# Nanobody design against a PepSY domain-containing protein

The target is a PepSY domain-containing protein from Roseobacteraceae.

Target sequence: MSKLLLSTAAVLMLAAPAFAEDMKCNVPDQTTWMSQEDLTTMYVEQGYEVKNIKIDEGCYEIYGIDANGERVEIYVDPVTGIPVDAMSEESSDS

Starting nanobody, numbered sequentially along the chain: DVQLQESGGGLVQAGGSLRLSCAASGSISRFWVMGWWRQAPGKEREFVARIYHKSKPLLADSVKGRFTISIDSAENTLALQMNRLKPEDTAVYYCFAFKFFLYWGQGTQVTVSS

Here is the predicted structure of the unmutated complex.
């Protein structure tokens, strides 16, 4: 009478999509990049003060001040404007 | 917490159209960036499209002219209209949304038969 157990392969992960986690910005064709004006606007709208934007290793690198007044340097994906760190998955500590 | 739910996937013949939707808990307009990625079996994931309200939507070269991304205010969803579908568009399509954190949906399968 014990044939109901199988339902549980215990662990399972909530599988986030499997993406390449080595998230260096690898988009050499700059015609697909968000403009620096749009990127600046995006971050200012969210409370940052943008001081400078550079291109480094295929990413935009934003230098600025966050909402707490702290200096920040943020590498962002130039196509989406999303910080590279945020594109690393959520913890999948299973 | 934020949850994204895709819908609208399915089986469609080549040349056909399909519209994907992505709903989030709460107002979809709160996110800075939203968009779609896809992954076909045995292939690496591929960027499809993203939208940021201060600029024109950006679509990958492989789908330009065939796909359109937009916010559907009446439905409070992010939409991906896919026209002139090809077998090469077969993949699991994932919605994403970003505001401080990046959130992903569970994916919806799109299969284009020739």
């Amino acid at each position: 009478m014990s044939k109901l157990l199988l339902s549980t392969a215990a662990v399972l992960m909530l599988a986030a999509p499997a993406f390449a986690e080595d998230m260096k910005c690898n988009v050499p064709d700059q015609t697909t990049w968000m403009s620096q004006e749009d990127l600046t606007t995006m971050y200012v709208e969210q409370g940052y003060e943008v001081k400078n934007i550079k291109i480094d290793e295929g990413c935009y690198e934003i230098y600025g001040i966050d909402a707490n007044g702290e200096r920040v340097e943020i590498y962002v994906d130039p196509v989406t404007g999303i910080p590279v760190d945020a594109m690393s998955e959520e913890s999948s500590d299973s | 917490d934020v949850q994204l739910q895709e819908s609208g996937g399915g089986l469609v013949q080549a040349g056909g159209s399909l519209r994907l939707s992505c709903a989030a808990s709460g107002s979809i307009s709160r996110f800075w960036v939203m968009g779609w990625w896809r992954q076909a079996p045995g292939k690496e994931r591929e960027f499809v499209a993203r939208i940021y309200h201060k600029s024109k939507p950006l679509l990958a070269d492989s789908v330009k002219g065939r796909f359109t991304i937009s916010i559907d205010s009446a439905e409070n969803t992010l939409a991906l209209q896919m026209n002139r579908l090809k077998p090469e568009d077969t993949a699991v399509y994932y919605c994403f949304a970003f505001k401080f954190f990046l959130y992903w949906g569970q994916g919806t399968q799109v299969t284009v038969s020739s």

All structures and binding effects here are computed rather than measured, and may be mistaken.

## Candidate 1

Two edits change the binder's CDR2: serine 55 to aspartate and leucine 58 to valine. The starting design has no reliable pose from which to read contacts. Bearing these substitutions, the binder is predicted to bind more strongly, and it becomes the incumbent. Val58 rests against target Thr32, while Asp55 makes no lasting contact. The compact valine may fit better, but neither edit is tested alone.

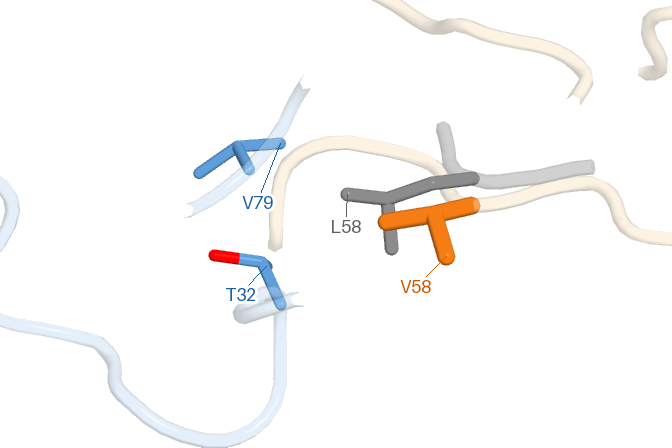
Leucine 58 to valine near target Thr32 and Val79, with the old side chain gray, the new one orange and target residues blue. In every panel, a dashed line is a polar contact in that particular model; some don't hold up in repeat predictions, and the text doesn't count them.

## Candidate 2

The edits are valine 58 to serine and, in CDR3, phenylalanine 98 to methionine. Val58 touches target Thr32, and Phe98 lies on target Met42, Ile82 and Pro83. The predicted effect on binding is strongly detrimental, and the incumbent stays. No dependable pose remains. Losing either valine's nonpolar surface or phenylalanine's rigid ring could be responsible.

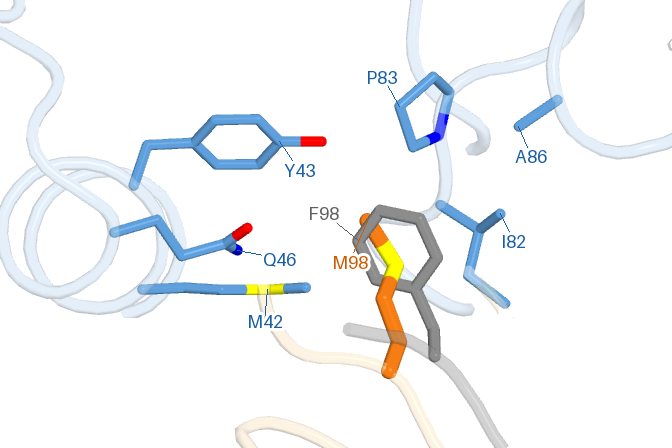
Phenylalanine 98 to methionine, with target Met42, Ile82 and Pro83.

## Candidate 3

This candidate changes phenylalanine 98 to tyrosine and lysine 99 to arginine. Phe98 covers the target's Met42, Ile82 and Pro83; Lys99 has no steady partner. Calculations indicate that the pair favors complex formation, and both edits enter the incumbent. Tyr98 keeps the same contacts, and Arg99 remains unengaged. Binder Trp104 gains target Glu90, while binder Trp32 loses target Glu45. These contacts do not clearly explain the gain.

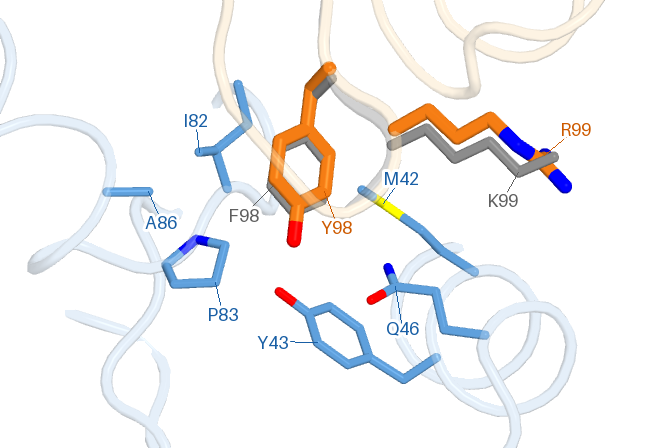
Phenylalanine 98 to tyrosine and lysine 99 to arginine, with target Met42, Gln46, Ile82 and Pro83.

## Candidate 4

The single edit is leucine 102 to alanine, at a CDR3 position spanning target Ile82, Ala86 and Met87. As far as predicted binding goes, it is detrimental, and it is dropped. Ala102 reaches only Ala86. Binder Tyr98 and Trp104 pick up target Gln46 and Met87, respectively, while binder Lys56 leaves target Asp38. A methyl group is probably too short to cover this nonpolar patch.

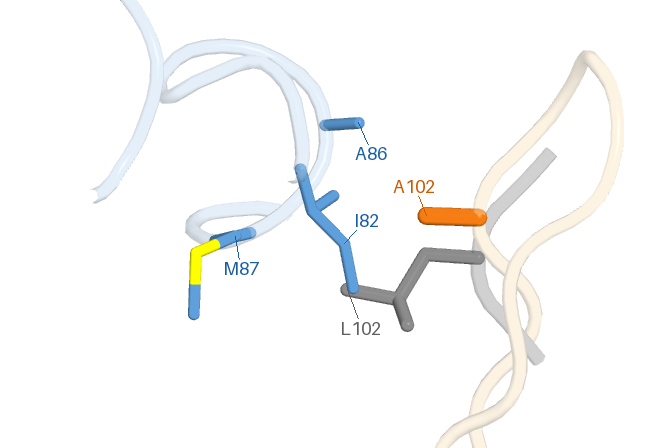
Leucine 102 to alanine, with target Ile82, Ala86 and Met87.

## Candidate 5

The edits are tyrosine 98 to tryptophan and leucine 102 to valine. Tyr98 contacts target Met42, Ile82 and Pro83, and Leu102 contacts target Ile82, Ala86 and Met87. With these substitutions, the binder is expected to bind less strongly, so neither is kept. Trp98 extends to target Tyr43 and Gly81, but Val102 loses Met87. The shorter side chain may cost more than the larger ring adds, or the ring itself may fit less well.

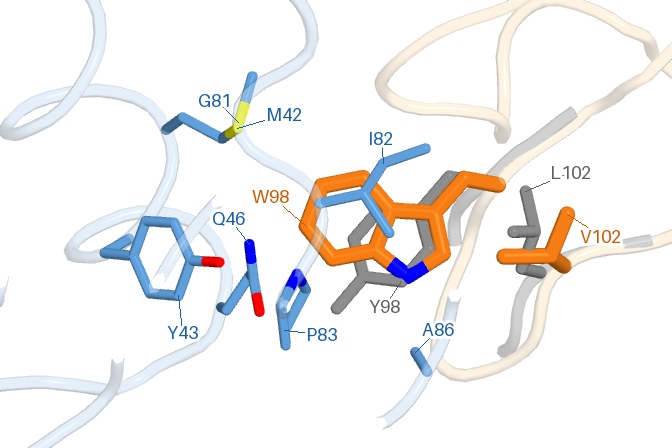
Tyrosine 98 to tryptophan and leucine 102 to valine, with target Met42, Tyr43, Gly81, Ile82 and Ala86.

## Candidate 6

Two CDR3 edits introduce charge: phenylalanine 96 to aspartate and leucine 102 to arginine. Phe96 sits on target Thr80 and Ile82, and Leu102 on Ile82, Ala86 and Met87. The computed effect on binding is about neutral, and the incumbent stands. Asp96 only grazes Ile82, while Arg102 lies against target Ile82 and Ser88. Binder Tyr103 gains target Glu89, and binder Trp37 loses Met87. Arginine's long aliphatic stem may partly replace leucine, and its charge may suit this acidic target.

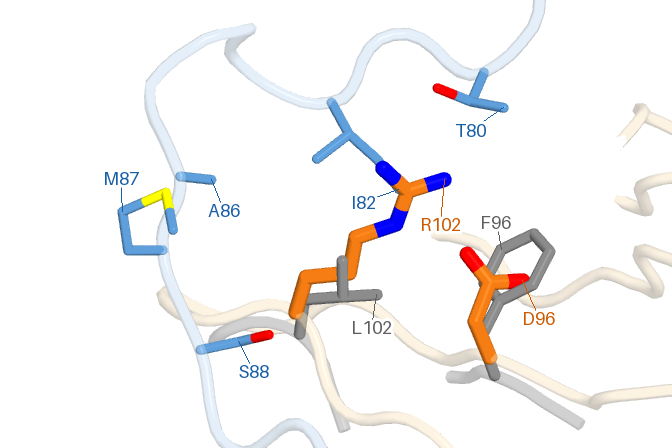
Leucine 102 to arginine and phenylalanine 96 to aspartate, with target Thr80, Ile82, Met87 and Ser88.

## Candidate 7

Here the edit is tyrosine 98 to glutamine, replacing the ring that meets target Met42, Ile82 and Pro83. Calculations indicate that it strongly disfavors complex formation, and Tyr98 is retained. The binder has no credible placement. A flexible, polar amide probably cannot replace a flat aromatic face on these hydrophobic residues.

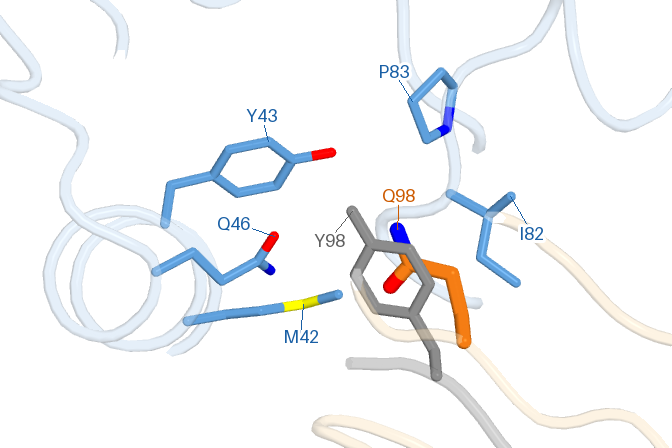
Tyrosine 98 to glutamine, with target Met42, Ile82 and Pro83.

## Candidate 8

The edit is histidine 53 to serine in CDR2, where the histidine hydrogen-bonds to target Glu45. For predicted binding, the change is roughly neutral, and it is not adopted. Ser53 has no persistent target contact. The histidine's bond seems to contribute little, perhaps because water satisfies the glutamate equally well.

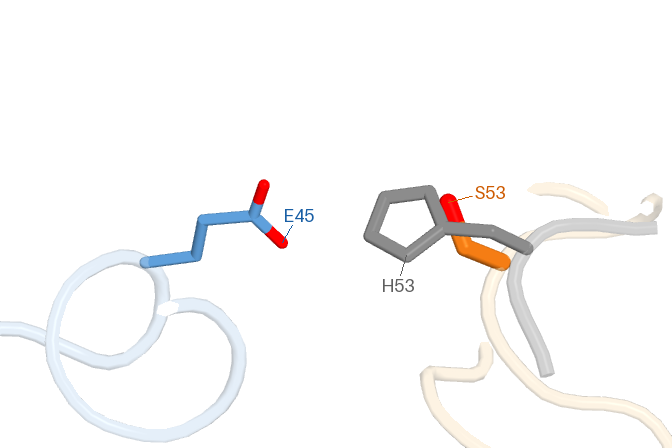
Histidine 53 to serine, with target Glu45.

## Candidate 9

The edits are tryptophan 32 to isoleucine in CDR1, valine 58 to threonine, phenylalanine 96 to alanine and tyrosine 98 to lysine. On the target, Trp32 touches Gln46, Val58 touches Thr32, Phe96 meets Thr80 and Ile82, and Tyr98 covers Met42, Ile82 and Pro83. So substituted, the binder is predicted to bind far less strongly, and the set is discarded. The pose becomes indeterminate. A charge replacing the ring at 98 is a plausible cause, though the edits cannot be separated.

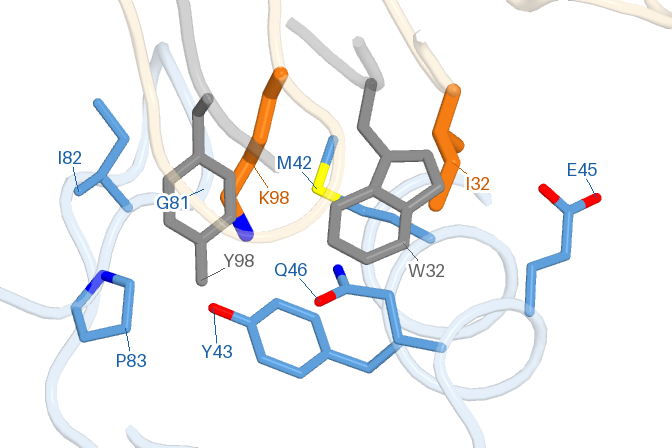
Tyrosine 98 to lysine and tryptophan 32 to isoleucine, with target Met42, Gln46, Ile82 and Pro83.

## Candidate 10

This candidate combines valine 58 to phenylalanine, phenylalanine 96 to tryptophan, tyrosine 98 to phenylalanine and leucine 102 to histidine. Val58 contacts target Thr32, while the other three surround target Ile82 and also reach Thr80, Met42, Pro83, Ala86 and Met87. The modelled effect on binding is severely detrimental, leaving the incumbent unchanged. No reliable pose emerges. Phe98 supports a pose in candidate 1, so crowding at 58 or 96, or polarity at 102, is the likelier cause.

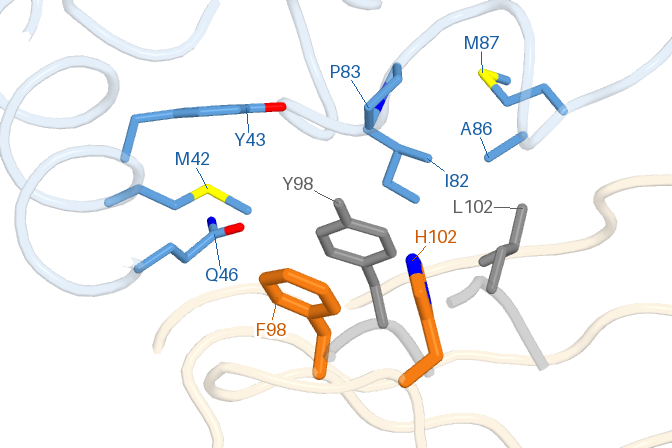
Tyrosine 98 to phenylalanine and leucine 102 to histidine, with target Met42, Ile82, Pro83, Ala86 and Met87.

## Candidate 11

The edits are arginine 50 to phenylalanine in CDR2 and leucine 102 to methionine. Arg50 lies along target Val79 and Thr80 and hydrogen-bonds to the Val79 backbone; Leu102 spans target Ile82, Ala86 and Met87. Calculations indicate that the pair greatly disfavors complex formation, and it is set aside. The binder shifts, rearranging its CDR2 contacts around target Asp38 and Met42. Phe50 keeps the packing but cannot donate the hydrogen bond, and Met102 holds only Ile82. Either loss may unsettle the pose.

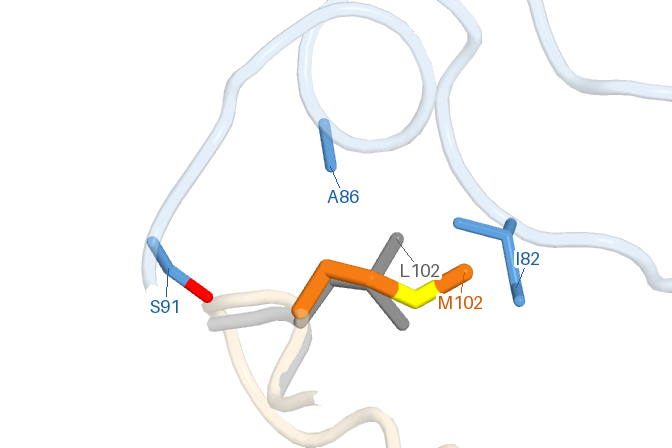
Leucine 102 to methionine, with the old binder laid onto the new pose near target Ile82, Ala86 and Ser91.

## Candidate 12

The edit is tyrosine 98 to asparagine, again at the position facing target Met42, Ile82 and Pro83. Where predicted binding is concerned, it is highly detrimental, and the tyrosine stays. The complex has no well-defined arrangement. As with glutamine, an amide probably leaves the hydrophobic patch poorly covered.

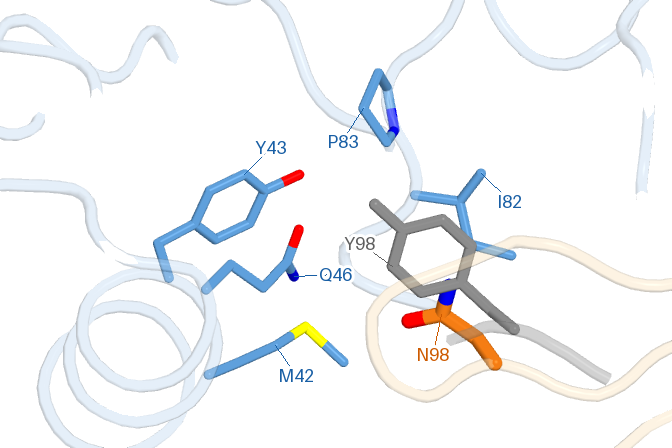
Tyrosine 98 to asparagine, with target Met42, Ile82 and Pro83.

## Candidate 13

The CDR2 edits are tyrosine 52 to lysine and valine 58 to proline. Tyr52 contacts target Met34, Asp38 and Met42 and hydrogen-bonds to the Asp38 backbone; Val58 touches target Thr32. Carrying both, the binder is expected to bind much less strongly, and neither is kept. No trustworthy pose is found. Lysine may sit poorly beside the methionines, or proline may distort the binder's backbone.

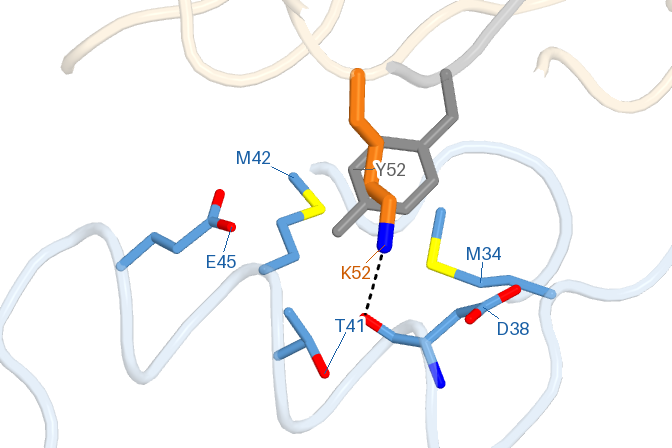
Tyrosine 52 to lysine, with target Met34, Asp38 and Met42.

## Candidate 14

The single edit is tryptophan 32 to leucine, at the CDR1 position touching target Gln46. Its predicted effect on binding is favorable, and this candidate becomes the incumbent. Leu32 keeps Gln46 and adds target Met42. Binder Arg99 now hydrogen-bonds to the backbone of target Glu45, and the backbone of binder Phe100 bonds to Gln46. The smaller side chain probably lets CDR3 settle closer to this helix.

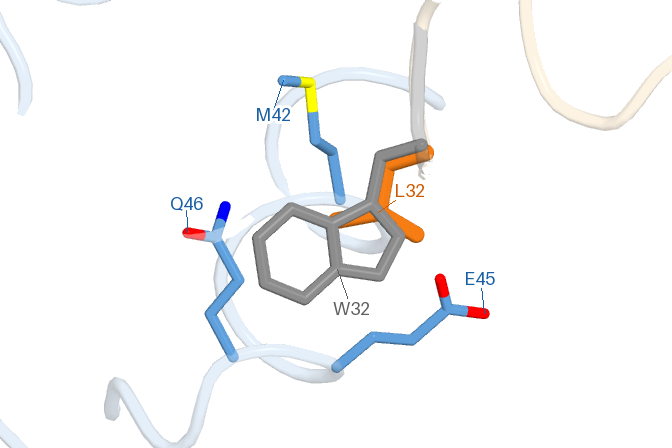
Tryptophan 32 to leucine, with target Met42, Glu45 and Gln46.

## Candidate 15

The edits, all in CDR2, are tyrosine 52 to leucine, histidine 53 to arginine, lysine 54 to asparagine and proline 57 to threonine. Tyr52 contacts target Met34, Asp38 and Met42, bonding to the backbone of the latter two. His53 bonds to target Glu45, while Lys54 and Pro57 lack stable partners. Calculations indicate that the set favors complex formation, and all four are carried forward.

Leu52 retains packing on Met34 and Asp38, Arg53 forms a salt bridge with Glu45, and Asn54 hydrogen-bonds to Asp38; Thr57 stays unengaged. Binder Val33 gains target Ile82, and binder Asp61 is no longer close to the like-charged target Asp29. Better pairing with the target's acidic side chains may explain the gain, though no edit is isolated.

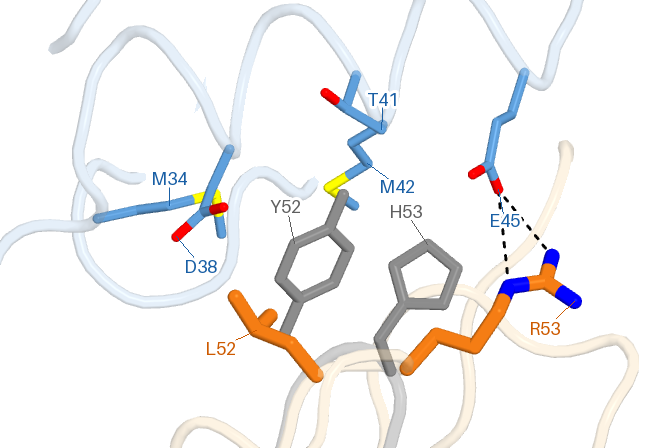
Tyrosine 52 to leucine and histidine 53 to arginine, with target Met34, Asp38, Met42 and Glu45.

## Candidate 16

The edits are leucine 32 to isoleucine, arginine 50 to valine, valine 58 to asparagine and leucine 102 to methionine. On the target, Leu32 now contacts Met42, Glu45 and Gln46; Arg50 meets Thr80 and bonds to the Val79 backbone; Val58 touches Thr32; and Leu102 spans Ile82, Ala86 and Met87. As far as computed binding goes, the combination is very detrimental, and the incumbent remains.

Ile32 loses Glu45, Val50 loses the hydrogen bond, and Met102 loses Met87, although Asn58 bonds to the backbone of target Thr32 and Val79. Binder Tyr98 loses Met42 and a hydrogen bond to Gln46, binder Leu52 leaves target Asp38, and binder Asp61 again approaches target Asp29. Together, these changes probably outweigh the new bonds.

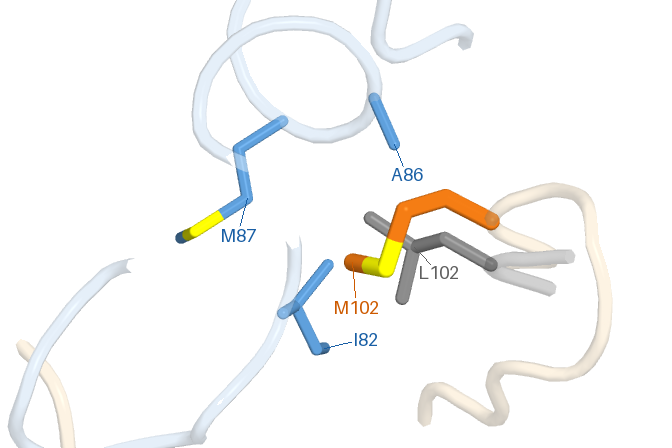
Leucine 102 to methionine, with target Ile82, Ala86 and Met87.

## The final design

Candidate 15 is the best overall, with a confidently modelled interface and far better predicted binding than the start. It carries the edits of candidates 1, 3, 14 and 15.

Final sequence: DVQLQESGGGLVQAGGSLRLSCAASGSISRFLVMGWWRQAPGKEREFVARILRNDKTVLADSVKGRFTISIDSAENTLALQMNRLKPEDTAVYYCFAYRFFLYWGQGTQVTVSS

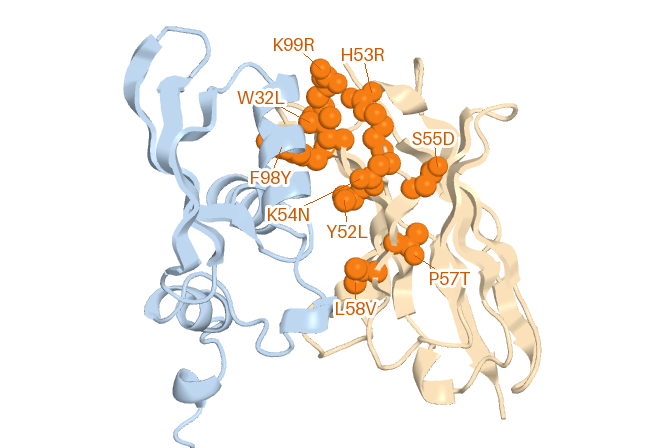
The final complex, with the target pale blue, the binder pale orange and side chains that differ from the start as orange spheres.

## What the target wants from a binder

The predictions favor covering the target's hydrophobic patch with an aromatic ring at binder position 98, where tyrosine lies on Met42, Ile82 and Pro83 and bonds to Gln46. They also favor leucine at 102, across target Ile82, Ala86 and Met87, and leucine over tryptophan at 32, against the helix bearing Met42 and Gln46. Binder Val58 meets target Thr32, and binder Phe96, which appears more replaceable, meets Thr80 and Ile82.

Around this core, the favored design offers hydrogen-bond donors and positive charges. Binder Arg50 and Arg99 bond to the backbone of target Val79 and Glu45, respectively. Binder Arg53 pairs with target Glu45, binder Asn54 and Lys56 with target Asp38, and framework Arg45 with target Glu90.

The predictions argue most clearly against amides at binder position 98 and alanine at 102. Replacing Arg50 or Val58, or introducing Ile32 or Met102, also accompanies much weaker predicted binding, but only in combinations that leave individual contributions uncertain.